Designing a nanobody against TsaE

The target was TsaE from Gemmatimonadota, a protein involved in the threonylcarbamoyladenosine modification of tRNA. The site covered its E48 to A56 loop, the following strand through Y61, and nearby residues including L29, G30, T34, D72, Y74, R75 and W101.

Target sequence: MTEGELRDWGRRFGRSAHAPLLVTIAGELGAGKTTLVQALCAGYGVTEEVTSPTFALVHEYQAPRSPVHHLDLYRLERPDQLDEIGWDELVSARAVVLVEWPERAGDRLPAGHVTLSLQHLPDDPGRRLLYAGWHP

Starting nanobody, 120 residues: QVQLVETGGGLVQAGGSLRLSCAASGNISTIYEMGWFRQAPGKQRELVAAILRNGRTFYADSVKGRFTISRDNTKGSVYLQMNSLKPEDTAVYYCAAHTIDDDGNEDDYWGRGTQVTVSS

Computed backbone of the complex, before any changes:
């Protein structure tokens, strides 16, 4: 899947999404997680700039059907930091919730979410694999 | 490479105000986000406020309505206006910057810190 194909997939996914929805996005740095989030948000109707949260861990975007909560847990150092950002309210909201670096949340991830995973292809740096699944 | 220097700390009575400044030097065009953290004795360092390149801000609940973060992207400076100070705000305040270079590499930089002491 090229970058262009990834953007197209993300936009189609975003157009069909309905709140409430929790989506986790896993992958190494540079695998295209932020590109996928940007495309998904665009398909869902977000018109403002979409950028990965950094120090604050969470951004909120507005869209016609619901808010979008965009989390990046790369800097999560302690499990109790999730409480400081209102994790339980965010992941149960009537919104689309997008979580980059979901492994940092450990067992704090709710049941019933979409799992997206991006991997580089070692022999083709212009392409990546997207795995999509459901976590009961 | 980015270097950060904080100024504006000091001793103030409860209810008072201070303005912290952080000057960045070096590759300031790579700065994506700036923020203020604080660490009281015996406590873990915590985020106080952050501001993105696009002007979006975040505040810890404990400081909302009292503190205001602002920045000058062209100078690479960030400011923290602290009003209605409480003894619980006593801490060393650190400026931080998150950078993203042209190759997509990300790094964090920290200042040396400035002491803020709020007396009752």
């Amino acid at each position: 899947m090229t970058e262009g194909e990834l953007r197209d997939w993300g936009r189609r996914f975003g157009r069909s999404a309905h709140a409430p929805l929790l989506v986790t996005i896993a992958g190494e740095l540079g695998a295209g997680k932020t590109t996928l989030v940007q495309a998904l948000c665009a398909g869902y109707g977000v018109t403002e700039e979409v950028t990965s949260p950094t120090f604050a861990l969470v951004h909120e975007y507005q869209a016609p059907r619901s808010p979008v909560h965009h989390l990046d847990l790369y800097r999560l150092e302690r499990p109790d930091q999730l409480d400081e950002i209102g994790w339980d309210e965010l992941v149960s909201a009537r919104a689309v919730v997008l979580v980059e670096w979901p492994e940092r949340a450990g067992d704090r991830l709710p049941a019933g979410h979409v799992t997206l995973s991006l991997q580089h292809l070692p022999d083709d740096p212009g392409r990546r694999l997207l795995y999509a699944g459901w976590h009961p | 490479q980015v270097q950060l220097v904080e100024t504006g700390g000091g001793l103030v009575q409860a209810g008072g105000s201070l303005r912290l400044s952080c000057a960045a030097s070096g590759n300031i065009s790579t700065i994506y986000e700036m923020g203020w953290f604080r660490q009281a004795p015996g406590k873990q360092r915590e985020l106080v406020a952050a501001i993105l390149r696009n002007g979006r801000t975040f505040y810890a609940d404990s400081v909302k309505g009292r503190f205001t973060i602002s920045r000058d992207n062209t100078k690479g400076s960030v400011y923290l206006q602290m009003n209605s100070l409480k003894p619980e705000d006593t801490a060393v305040y650190y400026c931080a910057a998150h950078t993203i270079d042209d190759d997509g590499n990300e790094d964090d930089y920290w200042g040396r810190g400035t002491q803020v002491t709020v007396s009752s």

All structures and binding effects here were computed and would need confirming by experiment. Residues are numbered sequentially along each chain, not by an antibody scheme. Every change was made in the binder, on the best design so far, called the parent.

Step 1. H98A/D108I altered CDR3 of the starting design, which had no reliable pose and so no contacts to assign. The pair was predicted to favor binding and became the parent. A98 and I108 both packed on target T54 and F55, and I108 also reached Y74. Nonpolar side chains plausibly suited this aromatic patch better than histidine and aspartate, though neither change was tested alone.

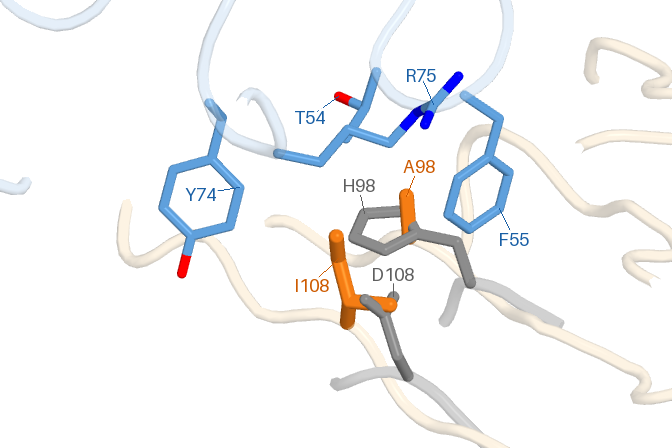
H98A/D108I beside target T54, F55, Y74 and R75, with old side chains gray, new ones orange and target residues blue. Dashes in these pictures mark polar contacts in a single prediction; the text follows the consensus of the predictions, so the two can differ.

Step 2. F58D/E106N replaced a CDR2 phenylalanine lying against target A56 and H59, and a CDR3 glutamate close to target D72 and E100. The modelled hold was firmer than the parent's, and both changes were carried forward. D58 still met target A56, while N106 grazed target L29, Y74 and W101. Removing a negative charge near acidic residues probably relieved repulsion, but F58D may also have contributed.

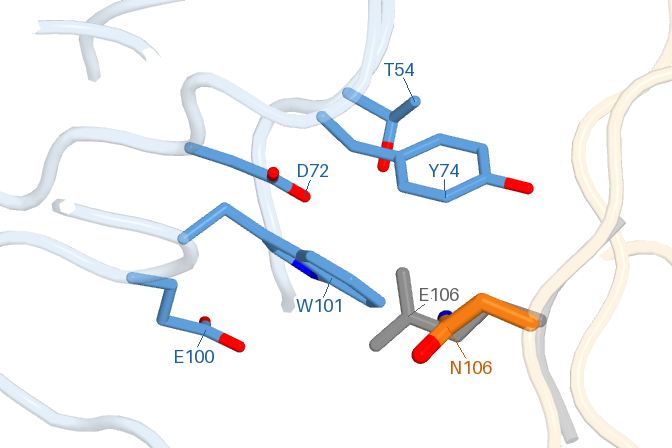
E106N with target T54, D72, Y74, E100 and W101.

Step 3. A98F/N105F put aromatic rings in CDR3, where A98 had packed on target T54 and F55 and N105 had brushed target L29. The predicted consequence was greatly weakened binding. F98 added target Y74 to its contacts, while F105 found no lasting partner. CDR2 and the nearby framework gained contacts, but binder Y32 lost its hold on target S52 and T54. The extra bulk may have shifted the nanobody on the loop.

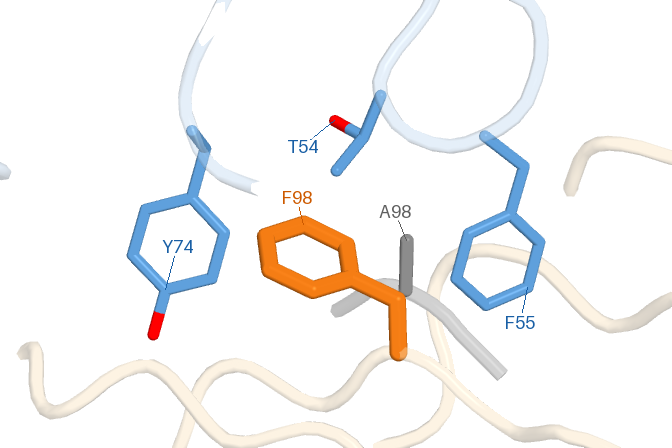
A98F with target T54, F55 and Y74.

Step 4. A96W/G104L enlarged two small CDR3 residues: A96, which sat against target F55, and G104, which skimmed target G30. Introducing them lowered the predicted affinity sharply, and no dependable pose remained. Tryptophan may not have fitted beside target F55, or leucine may have disturbed a loop shape that needed glycine.

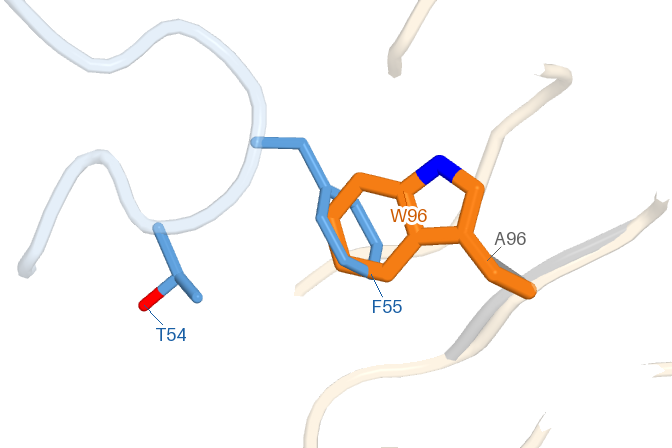
A96W near target T54 and F55, with the variant laid onto the parent's pose.

Step 5. N54A removed a CDR2 amide that packed on target E49 and hydrogen bonded to it. Binding was predicted to be comparable, and the parent stayed. A54 made only slight contact with E49, while binder L52 picked up target T51. The hydrogen bond seemed dispensable, perhaps because water could satisfy the glutamate equally well.

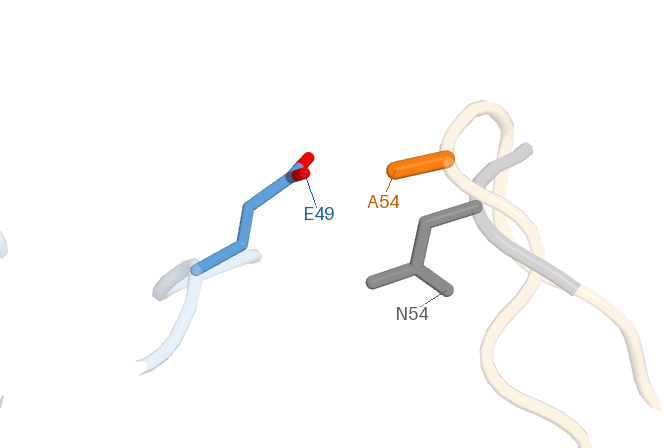
N54A with target E49.

Step 6. D58Y returned a ring to the position where binder D58 touched target A56. Modelled engagement with the target faded. Y58 met the same alanine. Elsewhere, binder R53 gained a salt bridge to target E49, binder G104 made a backbone hydrogen bond with target G30, and binder N54 lost its bond to E49. The larger side chain found no new partner, though the contacts did not clearly explain the decline.

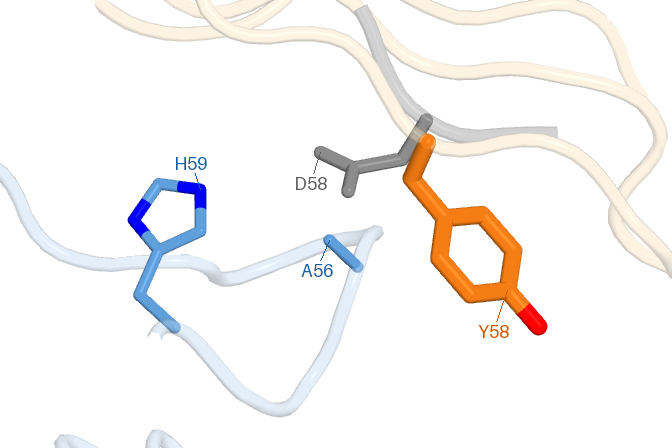
D58Y with target A56 and H59.

Step 7. R56N/D103S replaced a CDR2 arginine resting on target H59 and a CDR3 aspartate at the edge of target L29 and G30. The pair disfavored binding in the prediction, despite new hydrogen bonds from N56 to target H59 and between the backbones of S103 and target G30. Binder E33 also reached target T54, binder R53 paired with target E49, and binder N54 moved its hydrogen bond to the E49 backbone. Losing a long, positive side chain near target E48 and E60 may have outweighed these gains.

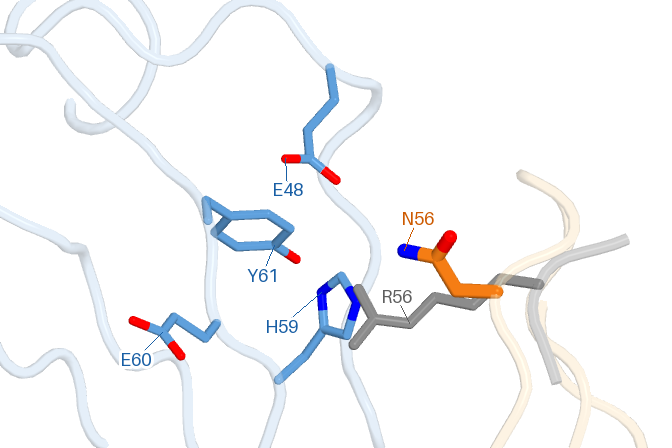
R56N with target E48, H59, E60 and Y61.

Step 8. A98N/I108L altered the CDR3 residues covering target T54 and F55 and, for I108, Y74. Compared with the parent, the predicted hold was far looser, and the variant had no credible pose. Asparagine may have been too large or polar for the patch, or leucine's different branching may have spoiled the fit.

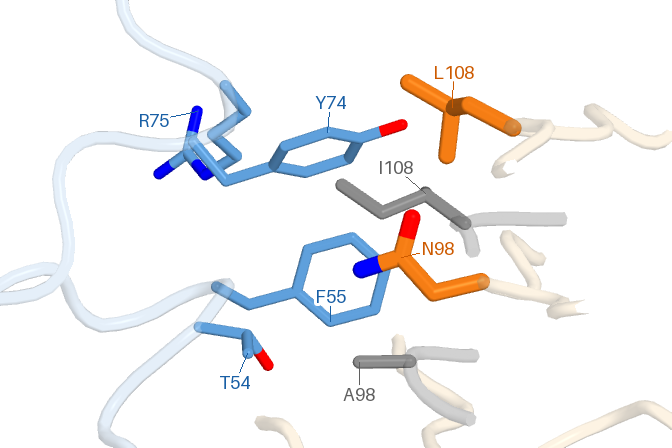
A98N/I108L with target T54, F55, Y74 and R75.

Step 9. R56L, on its own, replaced the arginine that lay against target H59. The computed result was much weaker binding. L56 still packed on H59, so that contact was evidently not enough. Binder N54 lost its hydrogen bond to target E49, but step 5 had suggested that this cost little. As with asparagine at position 56, the likelier cause was the loss of charge and reach beside an acidic surface.

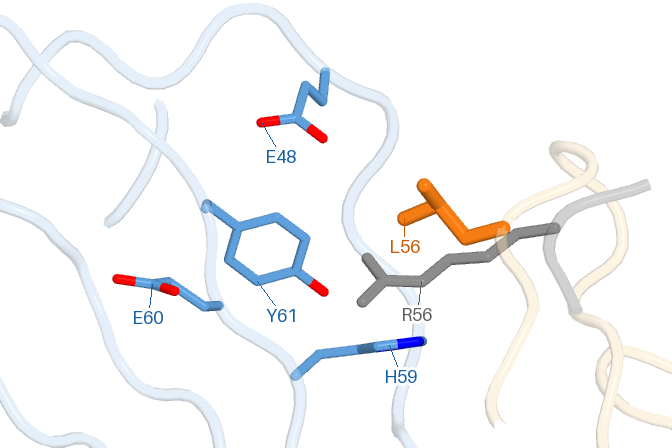
R56L with target E48, H59, E60 and Y61.

Step 10. A50G/G104A removed a methyl group in CDR2, where A50 lightly touched target F55, and added one in CDR3, where G104 just reached target G30. Predicted affinity fell steeply, leaving no trustworthy pose. Glycine permits backbone shapes that other residues resist, so either change could have upset its loop.

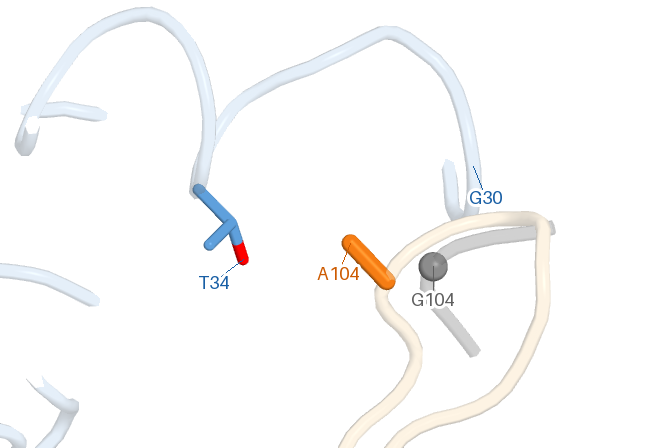
G104A near target G30 and T34, with the variant laid onto the parent's pose.

Step 11. L52F/D103A changed a CDR2 leucine packed on target H59 and the aspartate bordering target L29 and G30. Binding was expected to be poorer. F52 spread across target P53, A56 and H59, while A103 only brushed G30. Binder R56 gained a hydrogen bond to target H59, and binder N54 lost its bond to target E49. The ring may have crowded the loop, though D103A could have shared the blame.

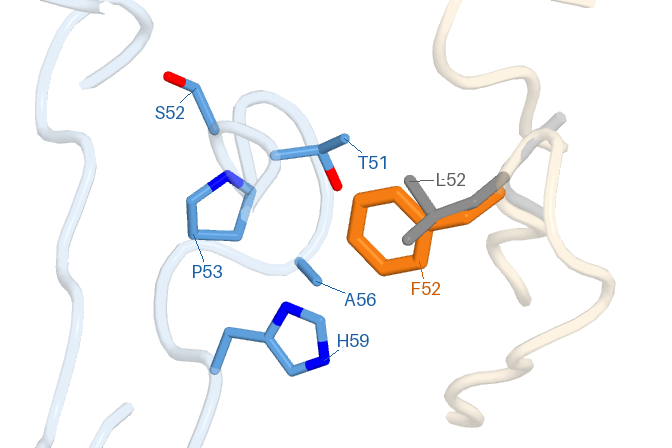
L52F with target T51, S52, P53, A56 and H59.

Step 12. D58V swapped the aspartate beside target A56 for a similarly sized nonpolar residue. Predicted engagement weakened. V58 kept the contact with A56, and the hydrogen bond from binder N54 to target E49 again disappeared. Taken with D58Y, this suggested that a short polar side chain suited the position, for reasons the contacts left open.

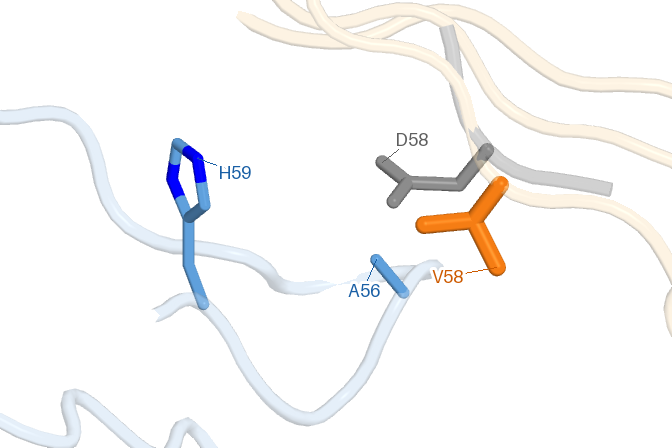
D58V with target A56 and H59.

Step 13. D103T/D107S removed two CDR3 charges, with D103 barely reaching target L29 and G30, and D107 barely reaching target Y74. Their predicted influence on binding was neutral, so the parent was retained. T103 and S107 made the same faint contacts, suggesting that these peripheral positions did not need their charge.

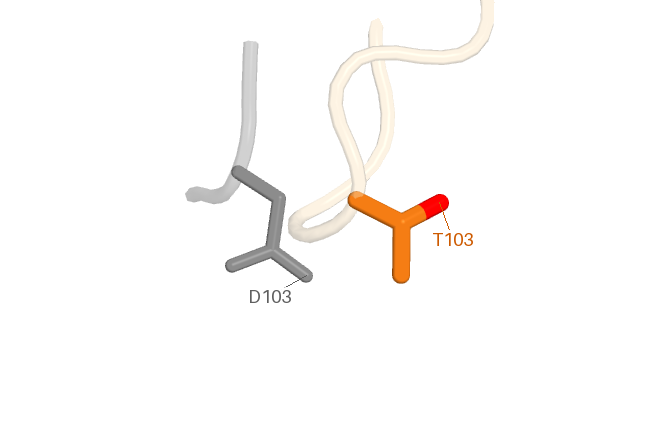
D103T, with no target residue close enough to be drawn.

Step 14. D58E/I100T lengthened the acid touching target A56 and replaced a CDR3 isoleucine that grazed target T34. The modelled grip was looser than the parent's. E58 stayed on target A56, T100 had no persistent contact, and binder E33 gained packing on target T54. Charge alone may not have been enough at position 58, but I100T could equally have caused the drop.

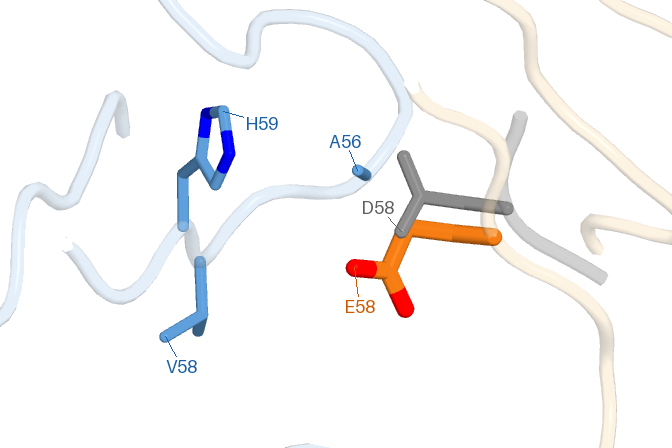
D58E with target A56, V58 and H59.

Step 15. Y32S/G104H replaced the glycine beside target G30 and a CDR1 tyrosine that packed on target S52 and T54 and hydrogen bonded to T54. Predicted binding weakened greatly. S32 lost steady contact, H104 only skimmed target L29, and binder I108 came off target T54. Serine was probably too short to stand in for tyrosine, although every variant lacking binder G104 had fared very badly.

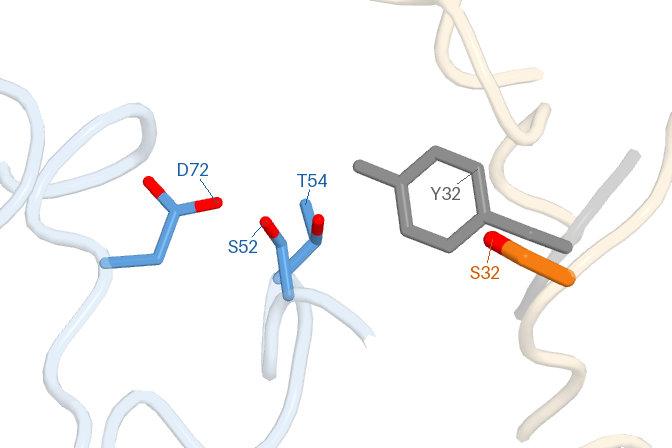
Y32S with target S52, T54 and D72.

Step 16. L52T put a smaller, polar residue in place of the leucine lying on target H59. It raised the predicted affinity and was kept. T52 touched target T51 and H59 only lightly, so its own contacts did not explain the gain. Less bulk may have let CDR2 settle closer, which would also fit the decline with phenylalanine in step 11.

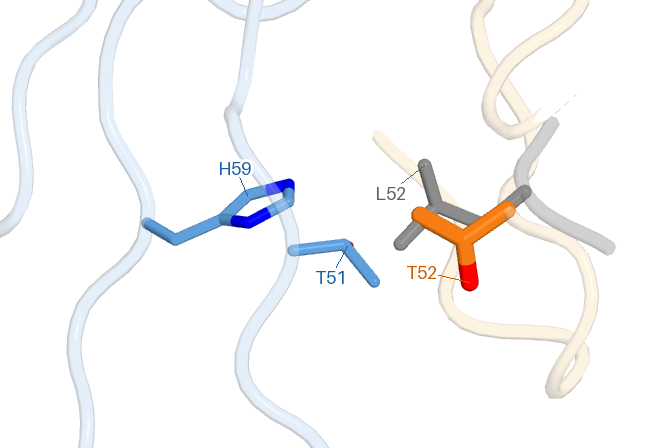
L52T with target T51 and H59.

The best design carried L52T/F58D/H98A/E106N/D108I. Its predicted binding was far better than that of the start, with moderate confidence in the interface.

Final sequence: QVQLVETGGGLVQAGGSLRLSCAASGNISTIYEMGWFRQAPGKQRELVAAITRNGRTDYADSVKGRFTISRDNTKGSVYLQMNSLKPEDTAVYYCAAATIDDDGNNDIYWGRGTQVTVSS

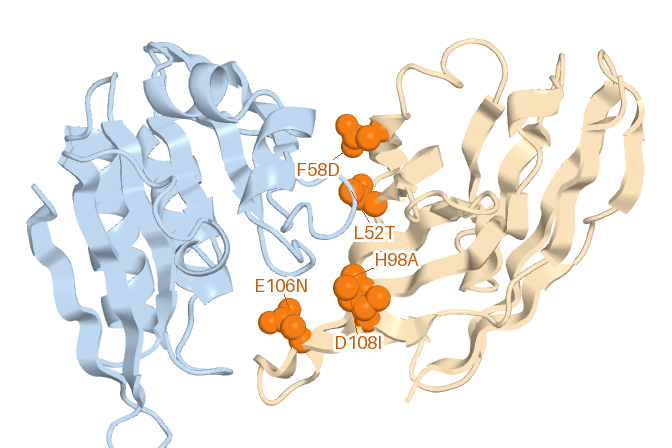
The final complex, with the target pale blue, the binder pale orange and side chains differing from the start as orange spheres.

The predictions favored a binder built around target T54 and F55. Binder F37, L47, A96, A98 and I108 surrounded F55, with F37 also reaching target R75 and I108 reaching target Y74. Binder Y32 packed on and hydrogen bonded to target T54, while binder E33 hydrogen bonded to the target backbone from T54 to A56. The preferred arrangement kept alanine at binder 96 and 98, isoleucine at 108 and tyrosine at 32, although these were only ever changed in pairs.

At the target's acidic edge, the models favored positive charge. Binder R53 formed a salt bridge with target E49, and binder R56 formed one with target E48 while also holding H59 and the backbone of E60. Short polar residues did best at binder 52 (threonine) and 58 (aspartate), and neutral asparagine at 106 appeared to suit the area near target D72 and E100. Binder 54, 103 and 107 tolerated some change.

The predictions argued against removing binder R56, putting tyrosine or valine at 58 and, less certainly, replacing G104 or adding bulk at 52, 96 or 98. Extra contacts alone were a poor guide, since several variants gained them and were still predicted to bind less well.